# Replacements in a nanobody against a LytTR family regulator

The target is a LytTR family transcriptional regulator from Lacihabitans, possibly a single domain of it.

Target sequence: MALKNLHIIRNIELDPEDILMFESDVNYSLIWLQNGRKLTVAKTLKQISEIVKDAPFVRVNRQVMLNAFHVKCLGDNTNKQTVELNNGVKITFSRRRAADAQNYIQKYLIN

Starting nanobody, numbered sequentially along the chain: QVQLVESGGGLVQAGGSLRLSCAASGRTFSIRDYGWFRQAPGKEREFVAAIVWRTGIEYYADSVKGRFTISRDNAKNTVYLQMNSLKPEDTAVYYCAATSAAEITINDASDYAYWGQGTQVTVSS

A model of the two together, with the target as the first chain:
Amino acid sequence: MALKNLHIIRNIELDPEDILMFESDVNYSLIWLQNGRKLTVAKTLKQISEIVKDAPFVRVNRQVMLNAFHVKCLGDNTNKQTVELNNGVKITFSRRRAADAQNYIQKYLIN
Amino acid sequence: QVQLVESGGGLVQAGGSLRLSCAASGRTFSIRDYGWFRQAPGKEREFVAAIVWRTGIEYYADSVKGRFTISRDNAKNTVYLQMNSLKPEDTAVYYCAATSAAEITINDASDYAYWGQGTQVTVSS
């Protein structure tokens, strides 16, 4: 059941829980899975956002839309401009998006 | 066509710090990810940290989270590994690695095409 939630890549079903984030590349987007594996998809982050609109993905900078369910903590090294995911990924917010993205993420933080 | 040269290794007491550098040269424009791996005597090569060159996304092994920081200097085409709170178990040869492939497992050494010769880090108790 959970494995049939998202069709982002043709002929592949992805459980939203398995997706850590999407990373924009020049011609493609990359799907980062929990185990560190990356997959490519010929879609923009905007196109992907329509597919995943019911899951808690949030844009944190120009290149990254992350899954708020997988956030371990927000970085508070003086300016709170980073986010760390449960698997060890660490990402820097764009300055303009930091406040809104952090507020969104706060709703999903677990101790 | 890509050469990686590590530097900054050495002998340090437990609790100390070292900063490793990895200078990349050659046809580096296509490199997507840089990683640090390490190999202690008699052990398999182990993932330490990686950085996505274009986006600055960082990824860390559990054993080094909170102690090590990977970073980059775009102008110098150089990747750094700042190692703090060093422990004797961090003793190893540290390797810089790089890949231009898009579909990889970022902590899997077999997905990295380019490797430096390594730099020795020895942490004494």

All structures and binding outcomes here come from prediction, and none is measured.

## CDR2 and the surface around target Glu23 and Lys90

The first mutant carries R54L in CDR2, where the binder's arginine only grazes target Ser24, Asp25, Val26 and Gln63. Under this replacement, interaction with the target is predicted to be disfavoured, so the starting sequence remains the working design. Leu54 finds no lasting contact, although binder Ile104 now packs against target Lys38. A positive charge near Asp25 may help even without a firm salt bridge.

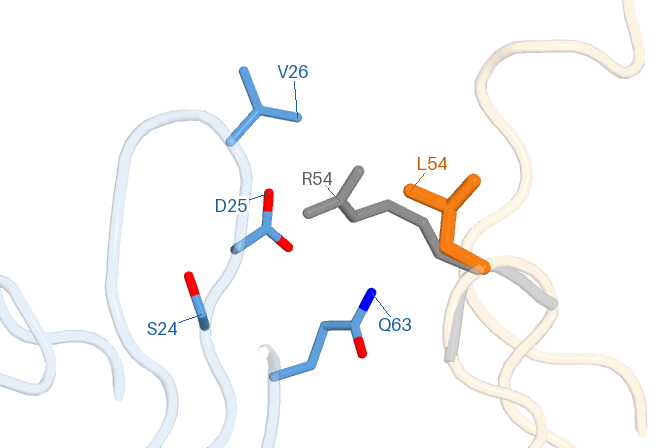
R54L beside target Ser24, Asp25, Val26 and Gln63, with the old side chain in gray, the new one in orange and target residues in blue. In every panel, a dashed line is a polar contact in that particular model; the description keeps to bonds found in a majority of the models.

E58Q and Y59Q come together. Binder Glu58 rests against target Lys90 and shares a backbone hydrogen bond with it, while binder Tyr59 covers target Asn87, Gly88 and Val89. This mutant is predicted to underperform the working design by a wide margin. It cannot be placed reliably on the target. Losing the charge beside Lys90, the aromatic surface, or both could be responsible.

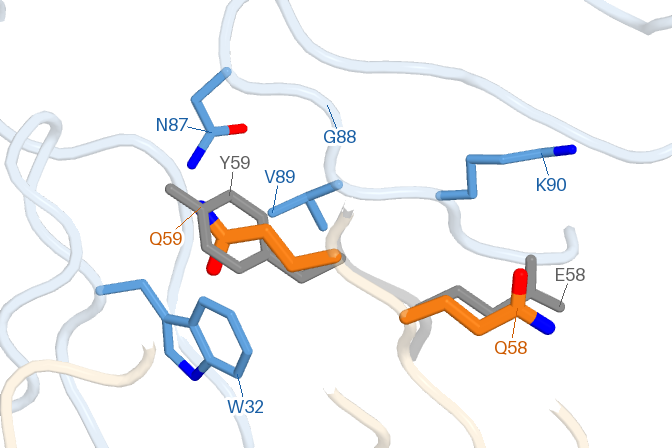
E58Q and Y59Q with target Trp32, Asn87, Gly88, Val89 and Lys90.

T55S removes a methyl group from a CDR2 threonine that hydrogen-bonds to target Glu23 and packs against it and Gln63. Its predicted effect is to strengthen binding, and the mutant becomes the working design. Ser55 keeps all of these contacts, and binder Ile104 gains packing against target Lys38. Perhaps the hydroxyl sits more easily without the branch, but the local contacts show no cause for the gain.

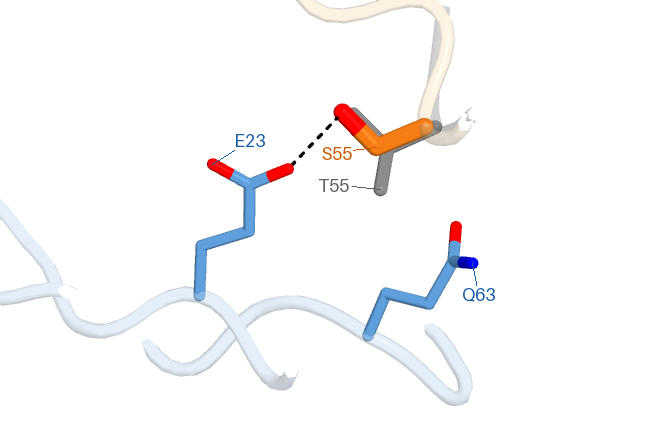
T55S next to target Glu23 and Gln63.

## The CDR3 strand and the CDR2 contacts

T105D puts an acid in CDR3, where the binder's threonine lies against target Gly36 and Arg37. The model suggests that this leaves affinity far lower than before. No dependable binding pose emerges. An acid beside an arginine looks attractive, but Thr105 sits between two residues that bond to the target's backbone, and aspartate generally suits such extended strands poorly.

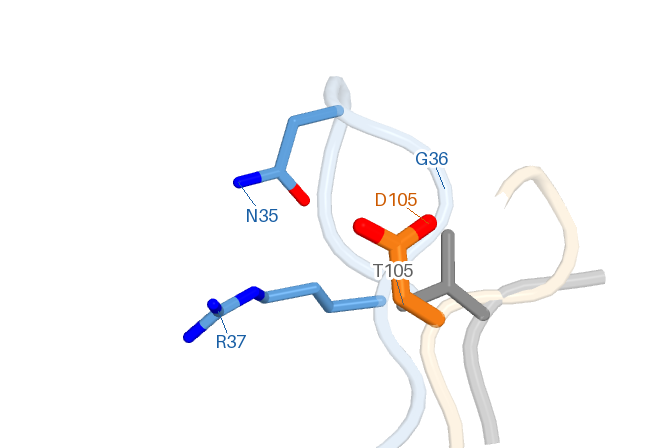
T105D near target Asn35, Gly36 and Arg37.

The next mutant combines S55T with I57R. Binder Ser55 hydrogen-bonds to target Glu23, and binder Ile57 nestles among target Met21, Glu23, Trp32, Val64 and Ile91. The computed effect is strongly unfavourable for binding. The mutant's position on the target is uncertain. Since the starting design docks with Thr55, the arginine is the likelier cause, as it forces a long, charged side chain into a mostly hydrophobic patch.

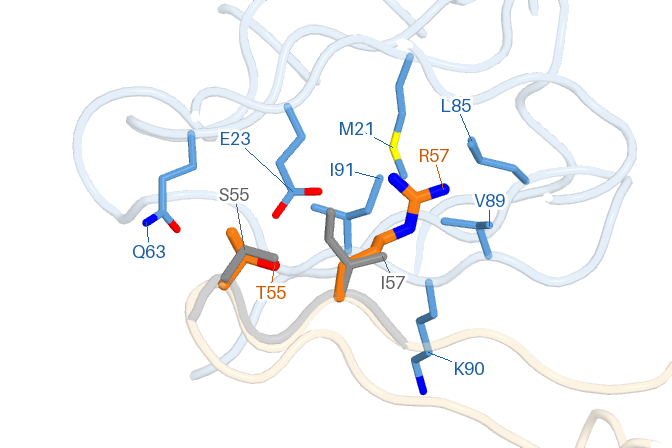
S55T and I57R laid onto the earlier design's pose, with target Met21, Glu23, Gln63, Val89 and Ile91 among the residues drawn.

T105E tries a longer acid in place of the binder threonine that packs against target Gly36 and Arg37. Following this replacement, the target is expected to be bound much worse than by the working design. Glu105 only brushes target Asn35, Gly36 and Arg37, and forms no salt bridge. With both acids faring badly, threonine's compact, strand-friendly shape seems to matter more than a charge opposite to Arg37.

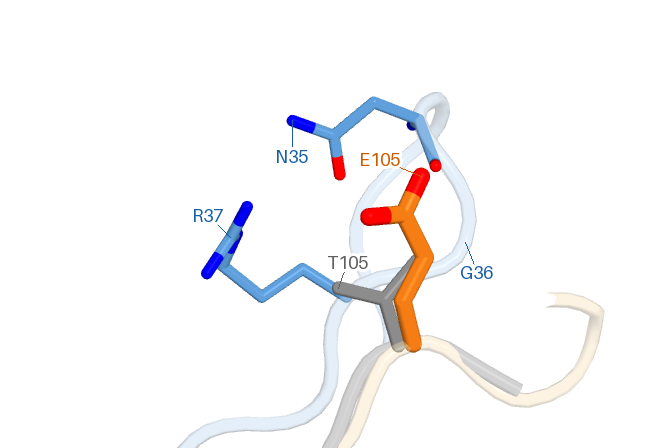
T105E alongside target Asn35, Gly36 and Arg37.

E103L and I104A change adjacent CDR3 residues. Binder Glu103 packs against target Leu39 and Thr40 and hydrogen-bonds to both the side chain and backbone of Thr40. Binder Ile104 leans on target Lys38 and pairs with its backbone. Under this mutant, interaction is predicted to be heavily disfavoured.

Leu103 touches target Lys38 and Leu39 but loses the Thr40 bonds, and Ala104 keeps a hydrogen bond to Lys38 without the packing. Elsewhere, binder Ile57, Tyr60 and Thr105 lose contacts with target Ile91, Gly88 and Gly36, respectively. Binder Arg32 gains a salt bridge to target Glu23 but approaches the like-charged Lys38. The whole interface seems to shift, and neither replacement can be singled out.

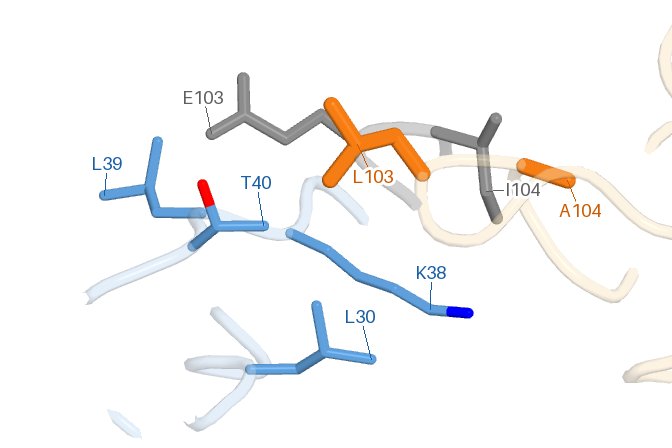
E103L and I104A with target Leu30, Lys38, Leu39 and Thr40.

E58D shortens the CDR2 acid whose backbone pairs with that of target Lys90. The binder with this replacement is predicted to fall far short of the working design. It has no well-defined pose. The charge is unchanged, so the likelier issue is aspartate's shorter reach or its poorer fit to a strand-like backbone.

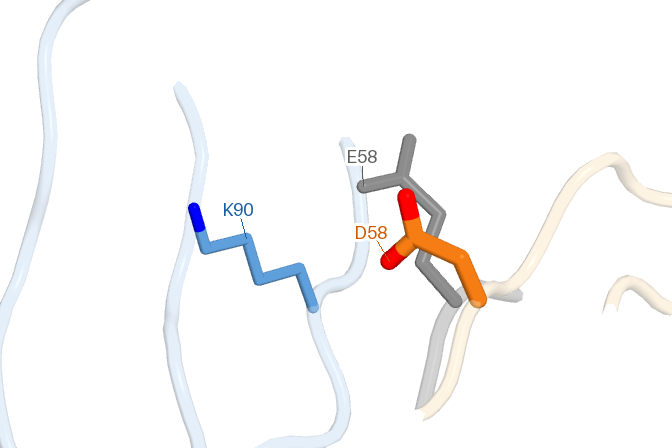
E58D beside target Lys90.

V52T swaps a methyl for a hydroxyl on the CDR2 valine that packs against target Trp32. What it does to predicted binding is weaken it sharply. The model cannot settle on a placement for this mutant. A polar group against the indole ring might be costly in this background, but without a pose that remains a guess.

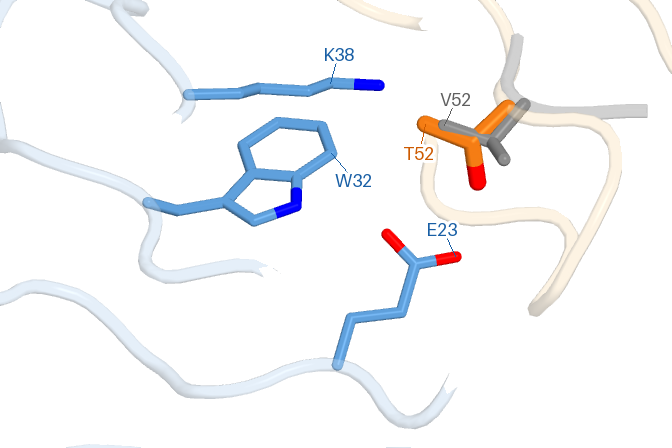
V52T laid onto the earlier design's pose, near target Glu23, Trp32 and Lys38.

Y59R and T105R replace the binder tyrosine over target Asn87, Gly88 and Val89 and the binder threonine against target Gly36 and Arg37. The model suggests that the pair leaves affinity lower than before.

Arg59 hydrogen-bonds to the backbone of target Asn87 and packs against Asn87 and Val89, but no longer Gly88. Arg105 keeps the old packing and adds hydrogen bonds to target Asn35, yet lies close to the positive Arg37. Binder Lys65 likewise nears target Lys72, while binder Ser55 and Ile104 lose packing against target Glu23 and Lys38. Repulsion and lost packing may together outweigh the new bonds.

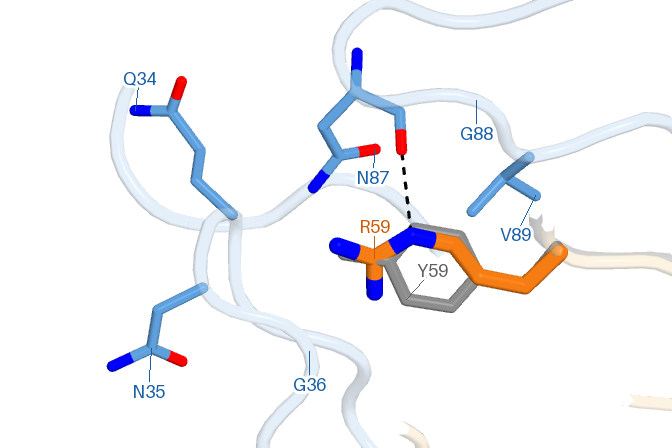
Y59R, with target Asn87, Gly88 and Val89 and the Gln34 to Gly36 stretch.

## The CDR1 salt bridges and nearby CDR2

R32K alters the CDR1 arginine that forms a salt bridge with target Asp25 and a hydrogen bond with target Tyr28. The computed effect is favourable for binding, and Lys32 joins Ser55 in the working design. Lysine makes the same two interactions. Its smaller charged tip may fit more comfortably, though the contacts do not account for the difference.

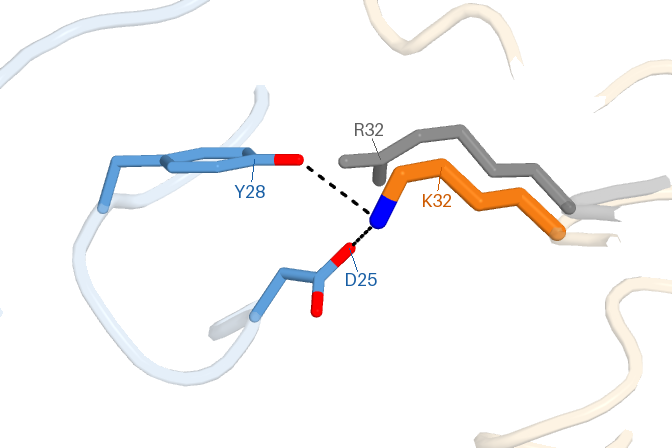
R32K with target Asp25 and Tyr28.

D33V replaces the neighbouring binder aspartate, which forms a salt bridge with target Lys38. Following this replacement, the target is predicted to be bound far worse than by the working design. No convincing complex is modelled. Valine cannot balance the charge of Lys38, which probably leaves that lysine beside CDR3 without a partner.

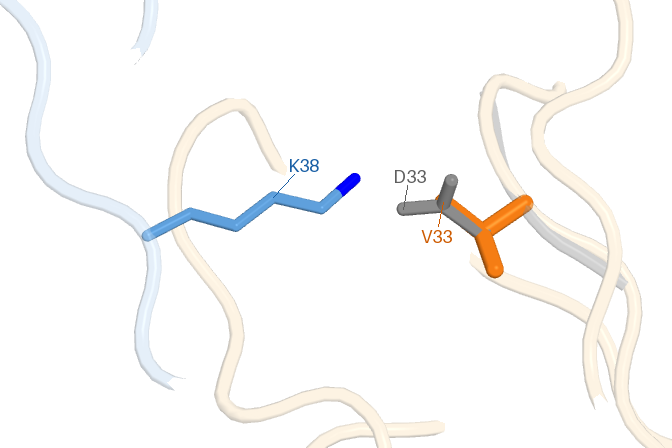
D33V laid onto the earlier design's pose, next to target Lys38.

S55G strips the side chain from the binder serine that hydrogen-bonds to target Glu23 and packs against Gln63. Under this mutant, the modelled interaction is disfavoured. Gly55 loses the hydrogen bond and makes only glancing contact with Gln63. Binder Arg54 gains a salt bridge to target Asp25 and packing against Gln63, and binder Gly56 pairs with the backbone of target Thr92. These gains apparently do not repay the loss of the hydroxyl, or perhaps the added flexibility.

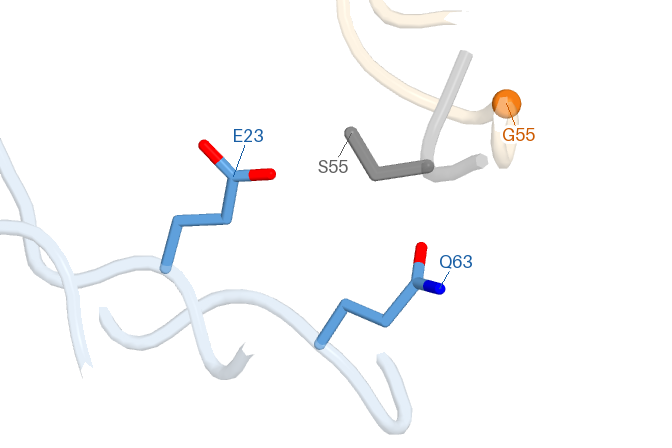
S55G near target Glu23 and Gln63.

E58D returns, now in the Lys32 background, where binder Glu58 still shares a backbone hydrogen bond with target Lys90. This mutant is expected to underperform the working design badly. Once again its pose is unresolved. The same result in both backgrounds suggests that a negative charge alone is not enough here.

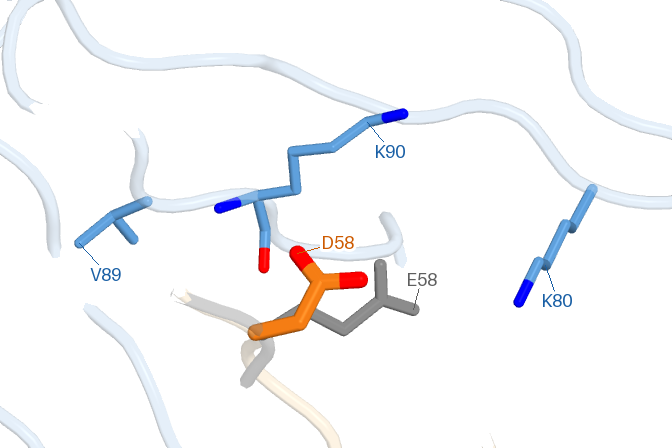
E58D laid onto the earlier design's pose, with target Lys80, Val89 and Lys90.

D33E lengthens the binder acid paired with target Lys38. Its predicted effect is to weaken binding. Glu33 keeps the salt bridge, but binder Ile104 and Ile106 both stop packing against Lys38. The longer acid may hold the lysine away from CDR3. Together with the heavier loss for valine, this suggests that charge matters most and length fine-tunes the fit.

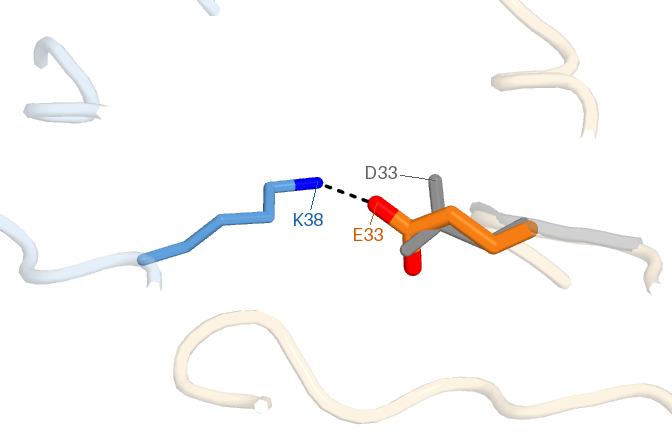
D33E facing target Lys38.

## Around target Trp32 and Lys38

F29S is paired with V52T. Binder Phe29, in CDR1, has no persistent contact with the target, while binder Val52 packs against target Trp32. The model suggests that the pair leaves affinity higher than before, and both replacements enter the working design.

Ser29 also stays clear of the target, Thr52 keeps the Trp32 contact, and binder Ile106 loses its packing against target Lys38. These contacts do not explain the gain. V52T fared very badly on its own earlier, so threonine's polarity cannot be a fixed penalty. Its effect may depend on Ser29, on the Lys32 acquired since, or on both.

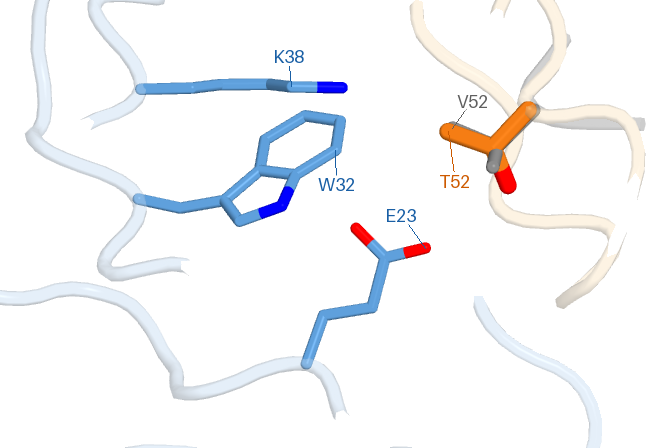
V52T with target Glu23, Trp32 and Lys38.

Y59H puts a smaller ring in place of the binder tyrosine spanning target Asn87, Gly88 and Val89. The computed effect is unfavourable for binding. His59 keeps the Gly88 and Val89 contacts but trades packing against Asn87 for a hydrogen bond to its backbone. Binder Arg54 gains contact with target Val26, while binder Ile104 and Ile106 lose packing against target Lys38 and Trp32. Tyrosine's broader face probably seats the binder better than the extra polar bond does.

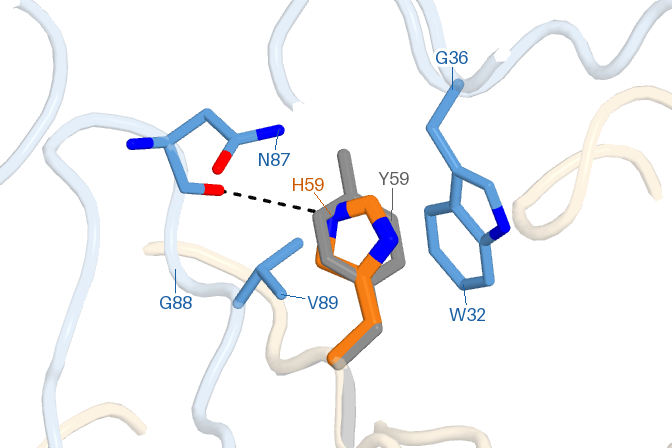
Y59H with target Trp32, Gly36, Asn87, Gly88 and Val89.

E103P replaces the CDR3 glutamate that packs against target Leu39 and Thr40 and hydrogen-bonds to the latter. Following this replacement, the target is predicted to be bound much worse than by the working design. Pro103 merely skims target Lys38 and Thr40, and binder Tyr59 loses contact with target Gly88. Proline has neither a polar side chain nor a backbone NH, so the lost Thr40 bonds are a likely cause, possibly along with a distorted loop.

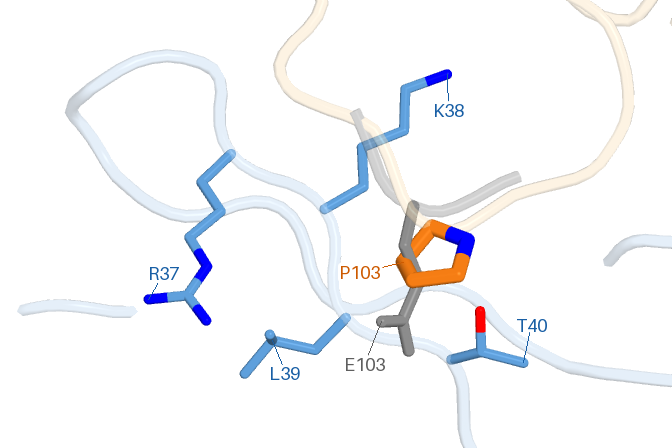
E103P beside target Arg37, Lys38, Leu39 and Thr40.

T52V and I104Y come together. Binder Thr52 packs against target Trp32, and binder Ile104 packs against target Lys38 while pairing with its backbone. Under this mutant, interaction is predicted to be strongly disfavoured. Val52 keeps the Trp32 contact, and Tyr104 retains both Lys38 interactions and adds a hydrogen bond to that residue. However, binder Tyr60 loses its backbone bond to target Gly88. The bulky ring could tilt the binder, but the return to valine may also contribute, and the contacts explain little of so large a drop.

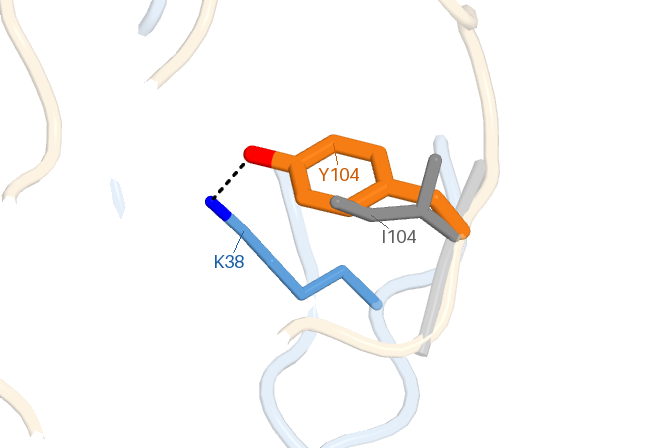
I104Y against target Lys38.

## What the target wants from a binder

The best design overall carries F29S, R32K, V52T and T55S. It has a confidently modelled interface and is predicted to bind far better than the starting nanobody.

Final sequence: QVQLVESGGGLVQAGGSLRLSCAASGRTSSIKDYGWFRQAPGKEREFVAAITWRSGIEYYADSVKGRFTISRDNAKNTVYLQMNSLKPEDTAVYYCAATSAAEITINDASDYAYWGQGTQVTVSS

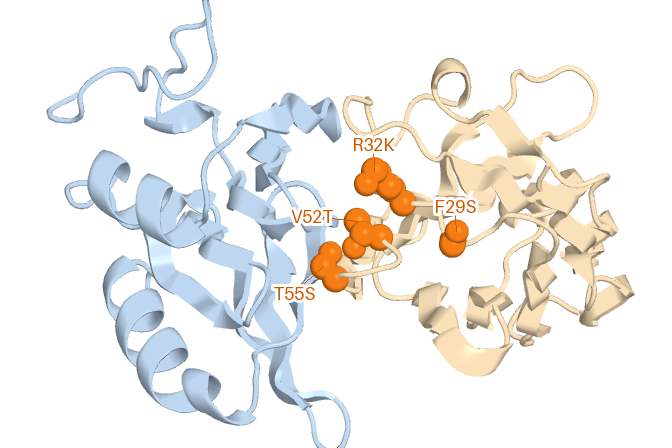
The whole final complex, with the target in pale blue, the binder in pale orange and the side chains that differ from the start as orange spheres.

The predictions favour a binder that pairs with the target's backbone in two places. In CDR3, Ile104 and Ile106 bond to target Lys38 and Gly36, with compact Thr105 between them and Glu103 anchoring target Thr40. On the other side, binder Glu58 and framework Tyr60 bond to target Lys90 and Gly88. Position 58 prefers glutamate to aspartate, and position 59 does best with tyrosine's broad ring.

Between these edges, the predictions favour hydrophobic Ile57 in the patch formed by target Met21, Trp32, Val64 and Ile91, and a small hydroxyl, Ser55, facing target Glu23. Binder position 52 packs against target Trp32 with a small branched side chain, though threonine is supported only alongside Ser29 and Lys32. The preferred charges are binder Lys32 opposite target Asp25, binder Arg54 nearby, and the short acid Asp33 opposite target Lys38.

The predictions argue against acids at binder position 105, proline at 103, glycine at 55, loss of the charge at 33 and, probably, a charge at 57. Added hydrogen bonds are a poor guide on this surface, since several mutants gain them while losing established contacts and are predicted to bind worse.